The target is a bacterial HIT family protein.

Target sequence: MTKISGDNPSDCLFCQWVAQGKAVAECGTVAAFNDGFPVTPGHLLIVPKRHVADGLALSQQEIRDSEELIRRLVGQIREDDPGVTGFNIGINIGRSAGQTVMHAHIHLIPRRDGDTDDPKGGVRGVIQGKRGY

Starting minibinder: MKTKEEYKELFRKIFAEELSAEEAYEKLQEYSEDIKSEEFWKGFFEAQAEYLKKKYGKSYGKYSDKELAKYFYKNQPKAETIFELVQYLSL

Here is the predicted structure of the unmutated complex.
Amino acid sequence: MTKISGDNPSDCLFCQWVAQGKAVAECGTVAAFNDGFPVTPGHLLIVPKRHVADGLALSQQEIRDSEELIRRLVGQIREDDPGVTGFNIGINIGRSAGQTVMHAHIHLIPRRDGDTDDPKGGVRGVIQGKRGY
Amino acid sequence: MKTKEEYKELFRKIFAEELSAEEAYEKLQEYSEDIKSEEFWKGFFEAQAEYLKKKYGKSYGKYSDKELAKYFYKNQPKAETIFELVQYLSL
Repeated sequence: MTKISGDNPSDCLFCQWVAQGKAVAECGTVAAFNDGFPVTPGHLLIVPKRHVADGLALSQQEIRDSEELIRRLVGQIREDDPGVTGFNIGINIGRSAGQTVMHAHIHLIPRRDGDTDDPKGGVRGVIQGKRGY
Repeated sequence: MKTKEEYKELFRKIFAEELSAEEAYEKLQEYSEDIKSEEFWKGFFEAQAEYLKKKYGKSYGKYSDKELAKYFYKNQPKAETIFELVQYLSL
């Protein structure tokens, strides 16, 4: 069975981590890892086990498995840390949106009251200075 | 093999950009056996904890540097080769 990818899977960090059993959780076609440079404690990445760069090319099953895994992880995070009061979920698709590792990964970022000044706008802040409205 | 403190100082310099990406890449090639040791990763995560706490302050406000370094050591993925680590660090 041949994998199809834009990059060599043997050179892909996430493919290596899947193969090395480094996932902290799995659900079917997807796995979760701690982010290497977490912006908040508990920042996780949900990635397909298949080597695919474009988050818009995730299969329906991968999307369903991602949703299920995220709901499970949110529940576990809230149980383990009652200080978590919110989450941001996002995906960087393409270089202009800041994607640097060409294996699709969904960010799950736990949020806590006071973890930033004036959080209004949330994901609008992906462009510096444009979060507020 | 080096001490935890020597590893920590190396990564403090890398995170602070006191070494260029090329200098950091070349320097890390010397550590192909060190990357397998506990002391290497204890030093790495102590440096990372200090760096991220400084960078993201309020996100990590309730953790001491020591608590955060222990958390990262336990939970964060560790590279098994220098090639993997270089990708992790975006060098």

All structures and effects described here come from computation, and none has been tested by experiment.

What happens with Glu80→Lys, in a binder loop where the glutamate forms a salt bridge with the target's Lys22? The candidate is expected to be a weaker binder, so the starting design remains the baseline. Lys80 finds no steady partner, probably because an attracting pair has become two positive charges.

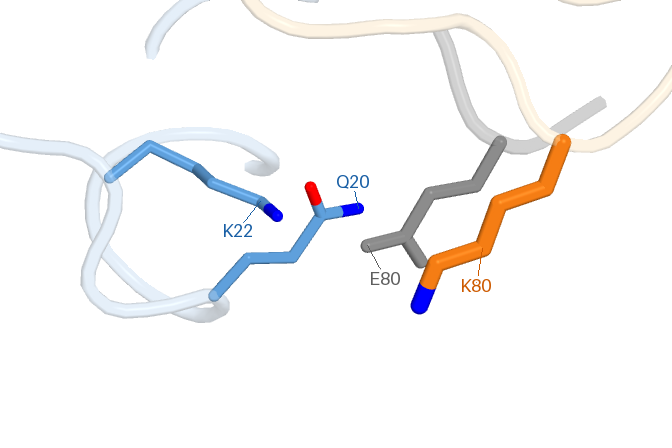
Glu80→Lys beside target Gln20 and Lys22, with the old side chain gray, the new one orange and target residues blue. The close-ups each come from a single predicted structure, whose polar contacts are dashed; a bond that most other predictions lack is treated as absent in the text.

The binder's Gln48, in helix 4, hydrogen-bonds to the backbone of target Gly36, so how does Gln48→Tyr fare? It is predicted to be harmful and is dropped. Tyrosine keeps the bond and rests against Gly36, but the binder loses its Glu80 salt bridge and the contact of Phe83 with target Asp11. The larger ring may nudge the binder out of position.

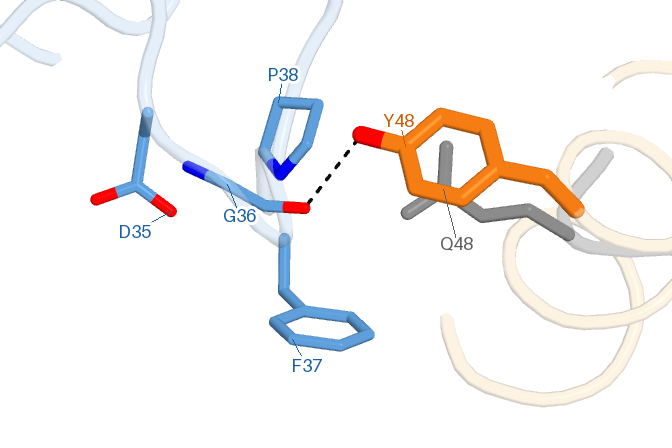
Gln48→Tyr with target Asp35, Gly36, Phe37 and Pro38.

What about Ser59→Ala + Leu91→Gln? The loop serine bonds to the backbone of target Val39 and touches Thr40, while the terminal leucine has no steady contact. This candidate is expected to be a stronger binder and becomes the baseline. Ala59 keeps only the Thr40 contact, but Gln91 settles against target Phe14, Leu45, Val101 and His105. The binder also gains contacts with target Lys3 and Ile4, though its Glu84 loses a salt bridge. The newly engaged tail plausibly explains the gain, but neither swap is tested alone.

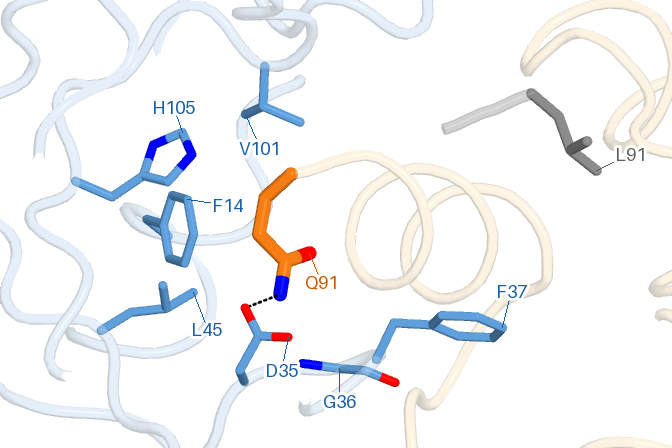
Leu91→Gln, with the old binder laid onto the new pose, among target Phe14, Leu45, Val101 and His105.

In helix 4, Leu52 lies against target Phe37 and Pro38, and Tyr56 against Val39. What follows from Leu52→Lys + Tyr56→Ile? The pair is predicted to be very harmful. No reliable bound arrangement emerges, so contacts cannot explain the result, though a charge would presumably sit poorly on this nonpolar patch.

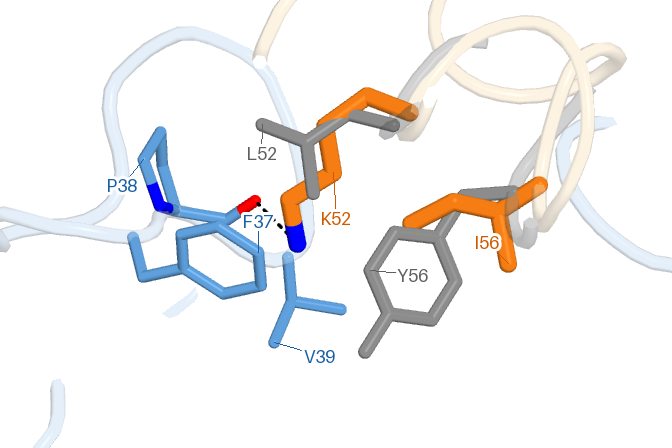
Leu52→Lys + Tyr56→Ile with target Phe37, Pro38 and Val39.

How does the binder take Tyr25→Trp + Gln91→Lys? Tyr25, in helix 2, touches target Thr2 and Ile4, and Gln91 occupies the site around target Phe14. A much weaker binder is expected. Trp25 makes no steady contact, and Lys91 trades that site for a backbone hydrogen bond to target Thr100. The bulkier ring, the new charge or both could be responsible.

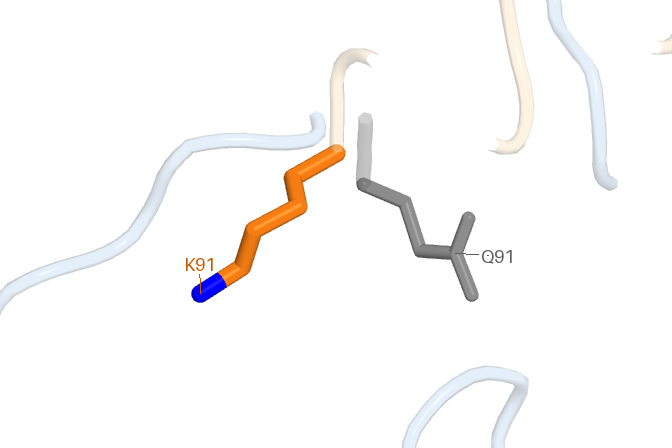
Gln91→Lys, with the old binder laid onto the new pose and no target residue near enough to draw.

Leu89, in helix 6, leans on target Phe37, so what does Leu89→Met do? The swap is predicted to be helpful and joins the baseline. Methionine touches the same ring, leaving no clear explanation in the contacts. Perhaps its flexible, unbranched chain fits the aromatic surface more closely.

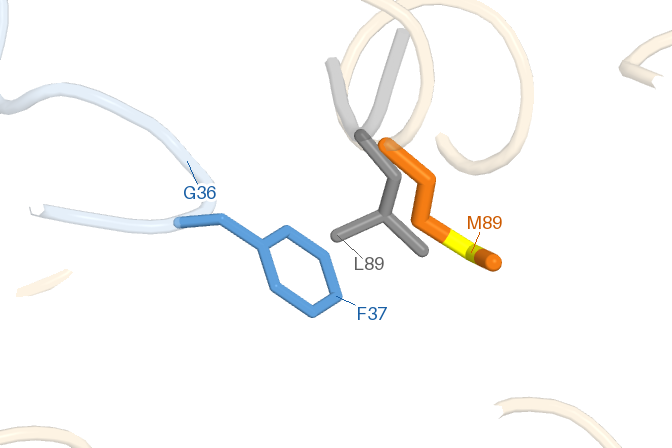
Leu89→Met beside target Gly36 and Phe37.

And Tyr60→Met, where the loop tyrosine bonds to the backbone of target Pro38 and covers Val39, Thr40 and Pro41? This candidate is expected to bind more weakly. Methionine still reaches Val39 and Thr40 but gives up Pro41 and the hydrogen bond, suggesting that this site suits a broad ring with a polar tip.

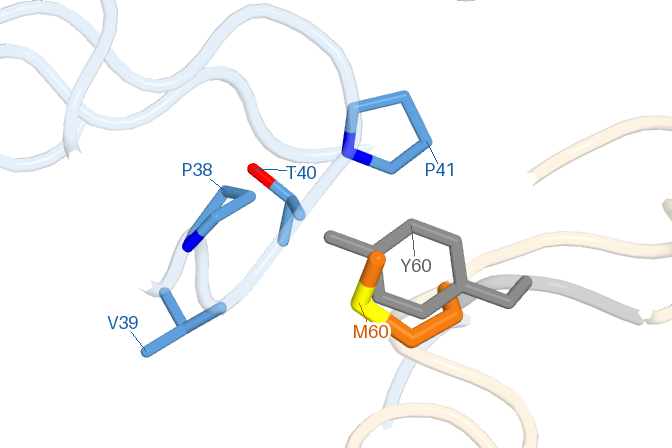
Tyr60→Met along target Pro38, Val39, Thr40 and Pro41.

What comes of Tyr56→Trp, at the helix 4 position that touches target Val39? It is predicted to be very harmful. Tryptophan bonds to the backbone of target Pro38 and Val39 and spreads as far as Pro41, but the binder's Ala59, Tyr63 and Glu84 each lose a contact. The large ring probably wins its place at the expense of other residues.

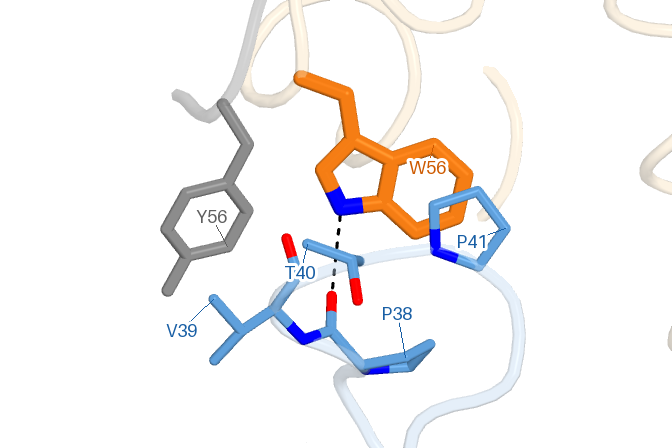
Tyr56→Trp with target Pro38, Val39, Thr40 and Pro41.

Phe15, in helix 1, meets the ring of target Phe37. Where does Phe15→Arg lead? To a binder that is expected to be weaker. Arginine still touches Phe37, but the binder's Met89 no longer does, so the charge may disturb the nonpolar cluster around that ring.

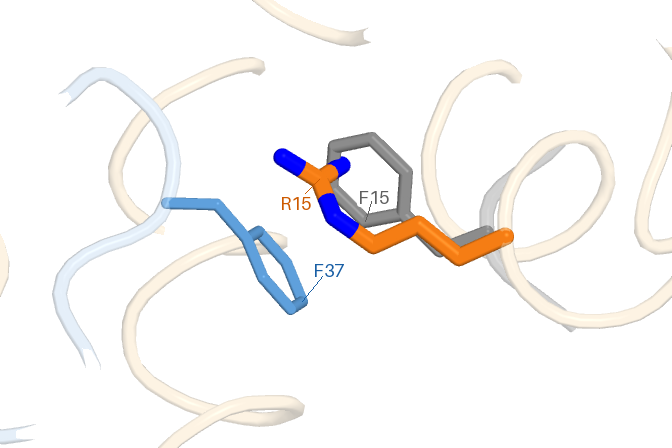
Phe15→Arg beside target Phe37.

What should we expect from the loop swaps Tyr63→Phe + Lys78→Thr? Tyr63 rests on target Pro41, and Lys78 bonds through its backbone to target Lys22. Together they are predicted to be very harmful. The binder cannot be placed with confidence, so there are no contacts to show which swap matters.

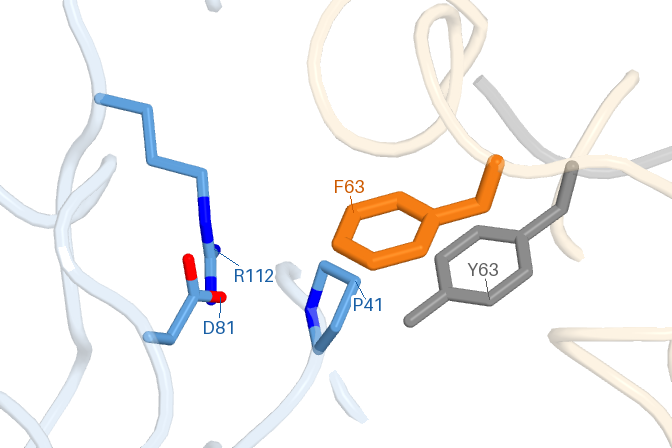
Tyr63→Phe with target Pro41, Asp81 and Arg112.

How about Gln76→Tyr, at a loop residue that touches target Asn34 and bonds to the backbone of Asp35? Weaker binding is expected. Tyrosine lies against target Asn34 and Pro38, but the Asp35 bond disappears, as does the backbone bond from the binder's Asn75 to Asn34. The added packing apparently does not repay those losses.

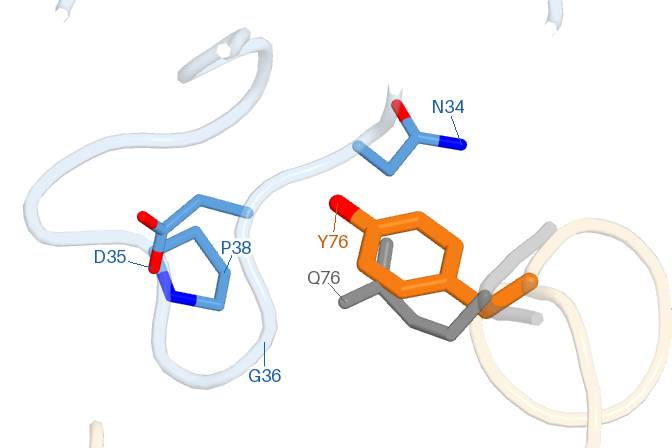
Gln76→Tyr with target Asn34, Asp35, Gly36 and Pro38.

Glu84, in helix 6, touches target Leu13 and hydrogen-bonds to Trp17, so what is the effect of Glu84→Val? The swap is predicted to be very harmful. With no dependable model of the complex, the reason is a guess, but valine cannot accept a hydrogen bond from tryptophan and is less comfortable in a helix.

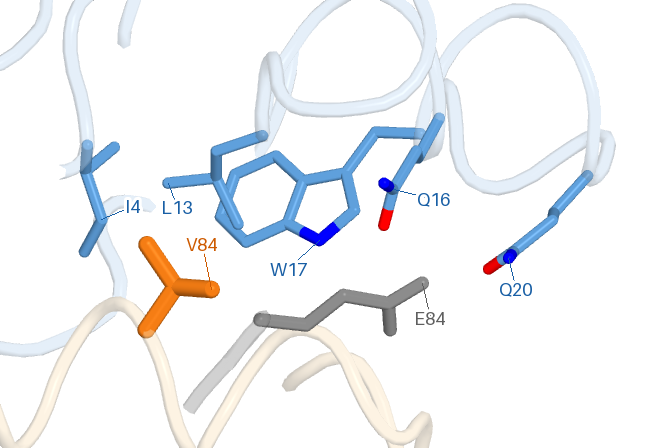
Glu84→Val near target Leu13, Gln16, Trp17 and Gln20.

One helical turn along, Gln87 bonds to the backbone of target Ile4, Asp11 and Leu13 and nestles against Ile4 and Leu13. What does Gln87→Ala give? A candidate expected to be a much weaker binder. Alanine retains only a contact with Ile4, and the missing amide was likely what fastened this stretch of the target to helix 6.

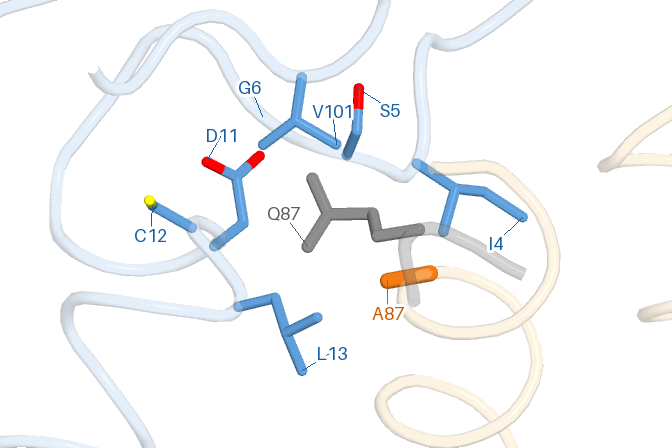
Gln87→Ala among target Ile4, Asp11, Leu13 and Val101.

What of Phe44→Tyr, at a helix 4 position with no steady target contact? It is predicted to be helpful and is carried forward. Tyrosine only grazes target Gly36 and Phe37, while the binder's Gln76 exchanges its Asp35 bond for contact with Gly36, and helix 6 loses some packing. These changes do not clearly account for the gain.

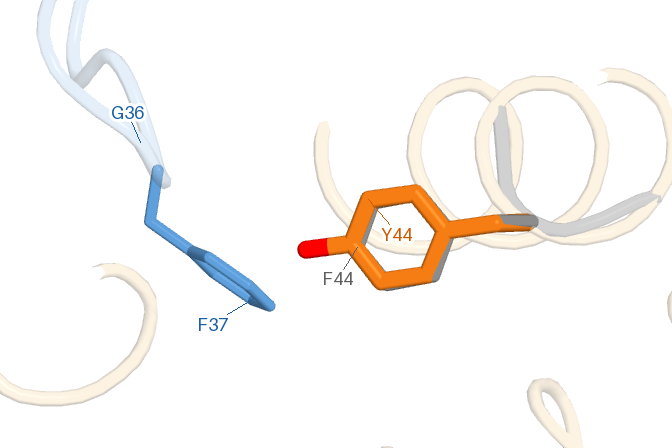
Phe44→Tyr near target Gly36 and Phe37.

How does Lys58→Ser + Gln91→Thr compare? The loop lysine touches target Asp115 and forms a salt bridge with Asp117, while Gln91 sits against target Phe14, Leu45, Val101 and His105. The pair is predicted to be harmless but no real help, and the baseline stays. Ser58 replaces the bridge with bonds to the backbone of target Gly114 and Asp115. Thr91 keeps its site except for His105 and adds a backbone bond to target His107, so gains and losses may cancel.

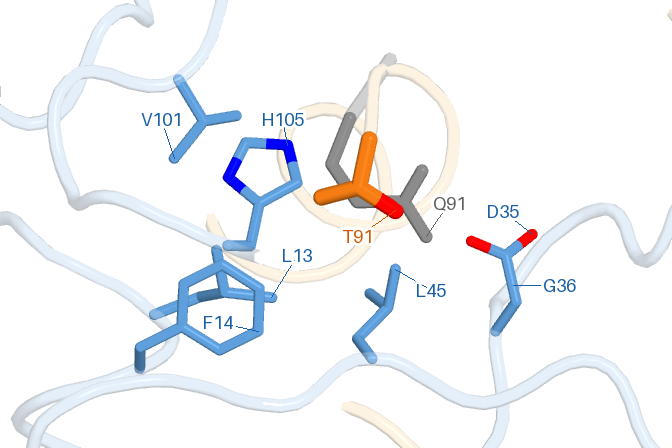
Gln91→Thr among target Phe14, Leu45, Val101 and His105.

What happens with Glu84→Asp, given the glutamate's hydrogen bond to target Trp17? This candidate is expected to be a far weaker binder. Aspartate touches target Leu13 but misses Trp17, and the binder's Gln87 loses its bond to target Ile4. Taken with the valine result, this suggests that the position needs an acceptor with glutamate's reach.

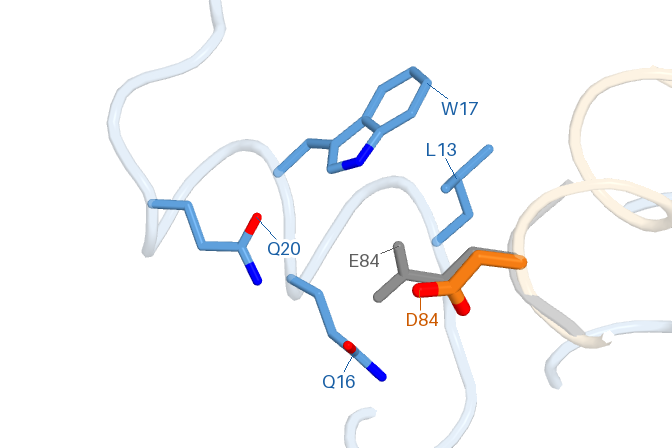
Glu84→Asp with target Leu13, Gln16, Trp17 and Gln20.

In helix 2, Glu22 touches target Met1 and Ile4, and Tyr25 touches Thr2 and Ile4. How does Glu22→Ser + Tyr25→His turn out? It is predicted to be very harmful. Serine has no steady contact, histidine merely brushes Thr2, and the binder's Ala21 and Phe83 also let go of Ile4. The smaller pair probably leaves the target's N-terminus poorly supported.

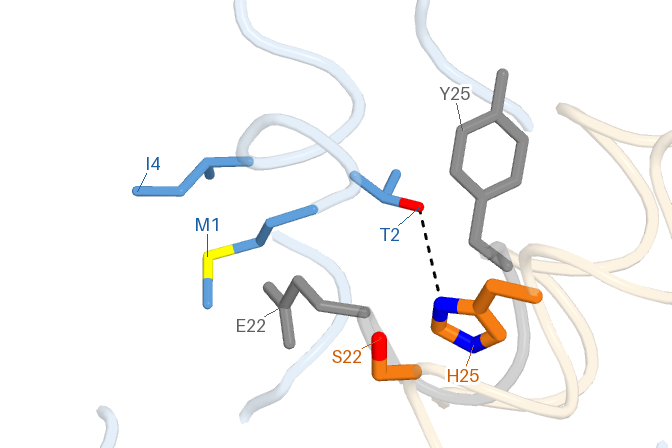
Glu22→Ser + Tyr25→His beside target Met1, Thr2 and Ile4.

And Glu80→Val, at the loop position that forms the salt bridge with target Lys22? A weaker binder is expected. Valine hardly reaches the lysine. Since neutral and positive replacements both fall short, the negative charge is probably what counts here.

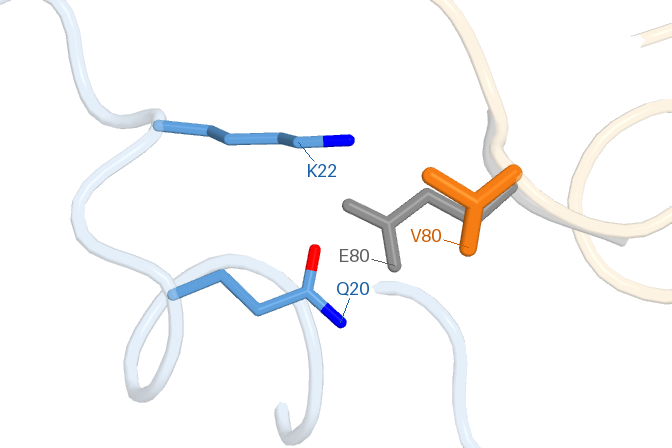
Glu80→Val beside target Gln20 and Lys22.

What does Ala24→Thr + Phe83→Leu bring? Ala24, in helix 2, has no steady target contact, while Phe83, in helix 6, touches target Ile4 and Asp11. The candidate is expected to be a stronger binder, and both swaps are kept. Thr24 stays off the target, while Leu83 holds the old contacts and adds target Lys3. The binder's Glu84 now packs against target Leu13 and Trp17, and its Gln48 against Phe37. Leucine may let helix 6 seat more closely, although the two swaps cannot be separated.

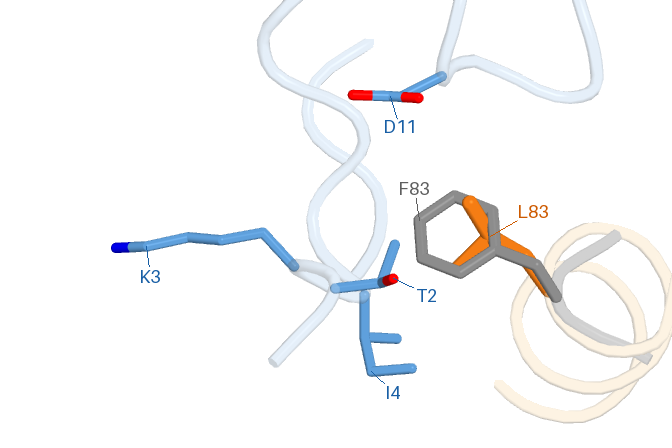
Phe83→Leu with target Thr2, Lys3, Ile4 and Asp11.

This candidate is the best overall. It carries Ala24→Thr + Phe44→Tyr + Ser59→Ala + Phe83→Leu + Leu89→Met + Leu91→Gln, has a confidently modelled interface, and is expected to be a much stronger binder than the starting design.

Final sequence: MKTKEEYKELFRKIFAEELSAEETYEKLQEYSEDIKSEEFWKGYFEAQAEYLKKKYGKAYGKYSDKELAKYFYKNQPKAETILELVQYMSQ

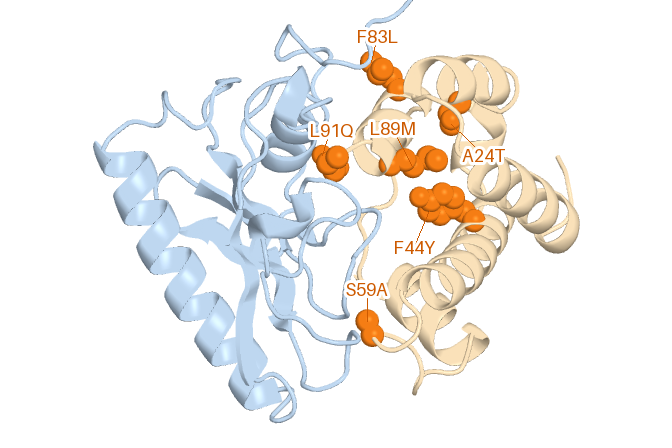
The whole final complex, with the target pale blue, the binder pale orange and the side chains that differ from the start as orange spheres.

So what does this target want from a binder? Around the target's Phe37 and Pro38, the predictions favor nonpolar side chains, supplied by the binder's Phe15, Leu52 and Met89, with Tyr44 at the edge. Along target Val39 to Pro41, they favor keeping the binder's Tyr56, Tyr60 and Tyr63. Around target Ile4, they favor the packing of Glu22, Tyr25 and Leu83, and near target Phe14 a neutral polar residue at binder position 91, though those preferences rest on paired swaps.

The favored polar contacts depend on length and charge. The binder's Glu80 pairs with target Lys22, its Glu84 reaches target Trp17, and its Gln87 grips exposed target backbone. The predictions argue against removing or shortening these groups, putting positive charges beside target Phe37, or introducing larger rings at binder positions 48, 56 and 76, where new local contacts come with losses elsewhere.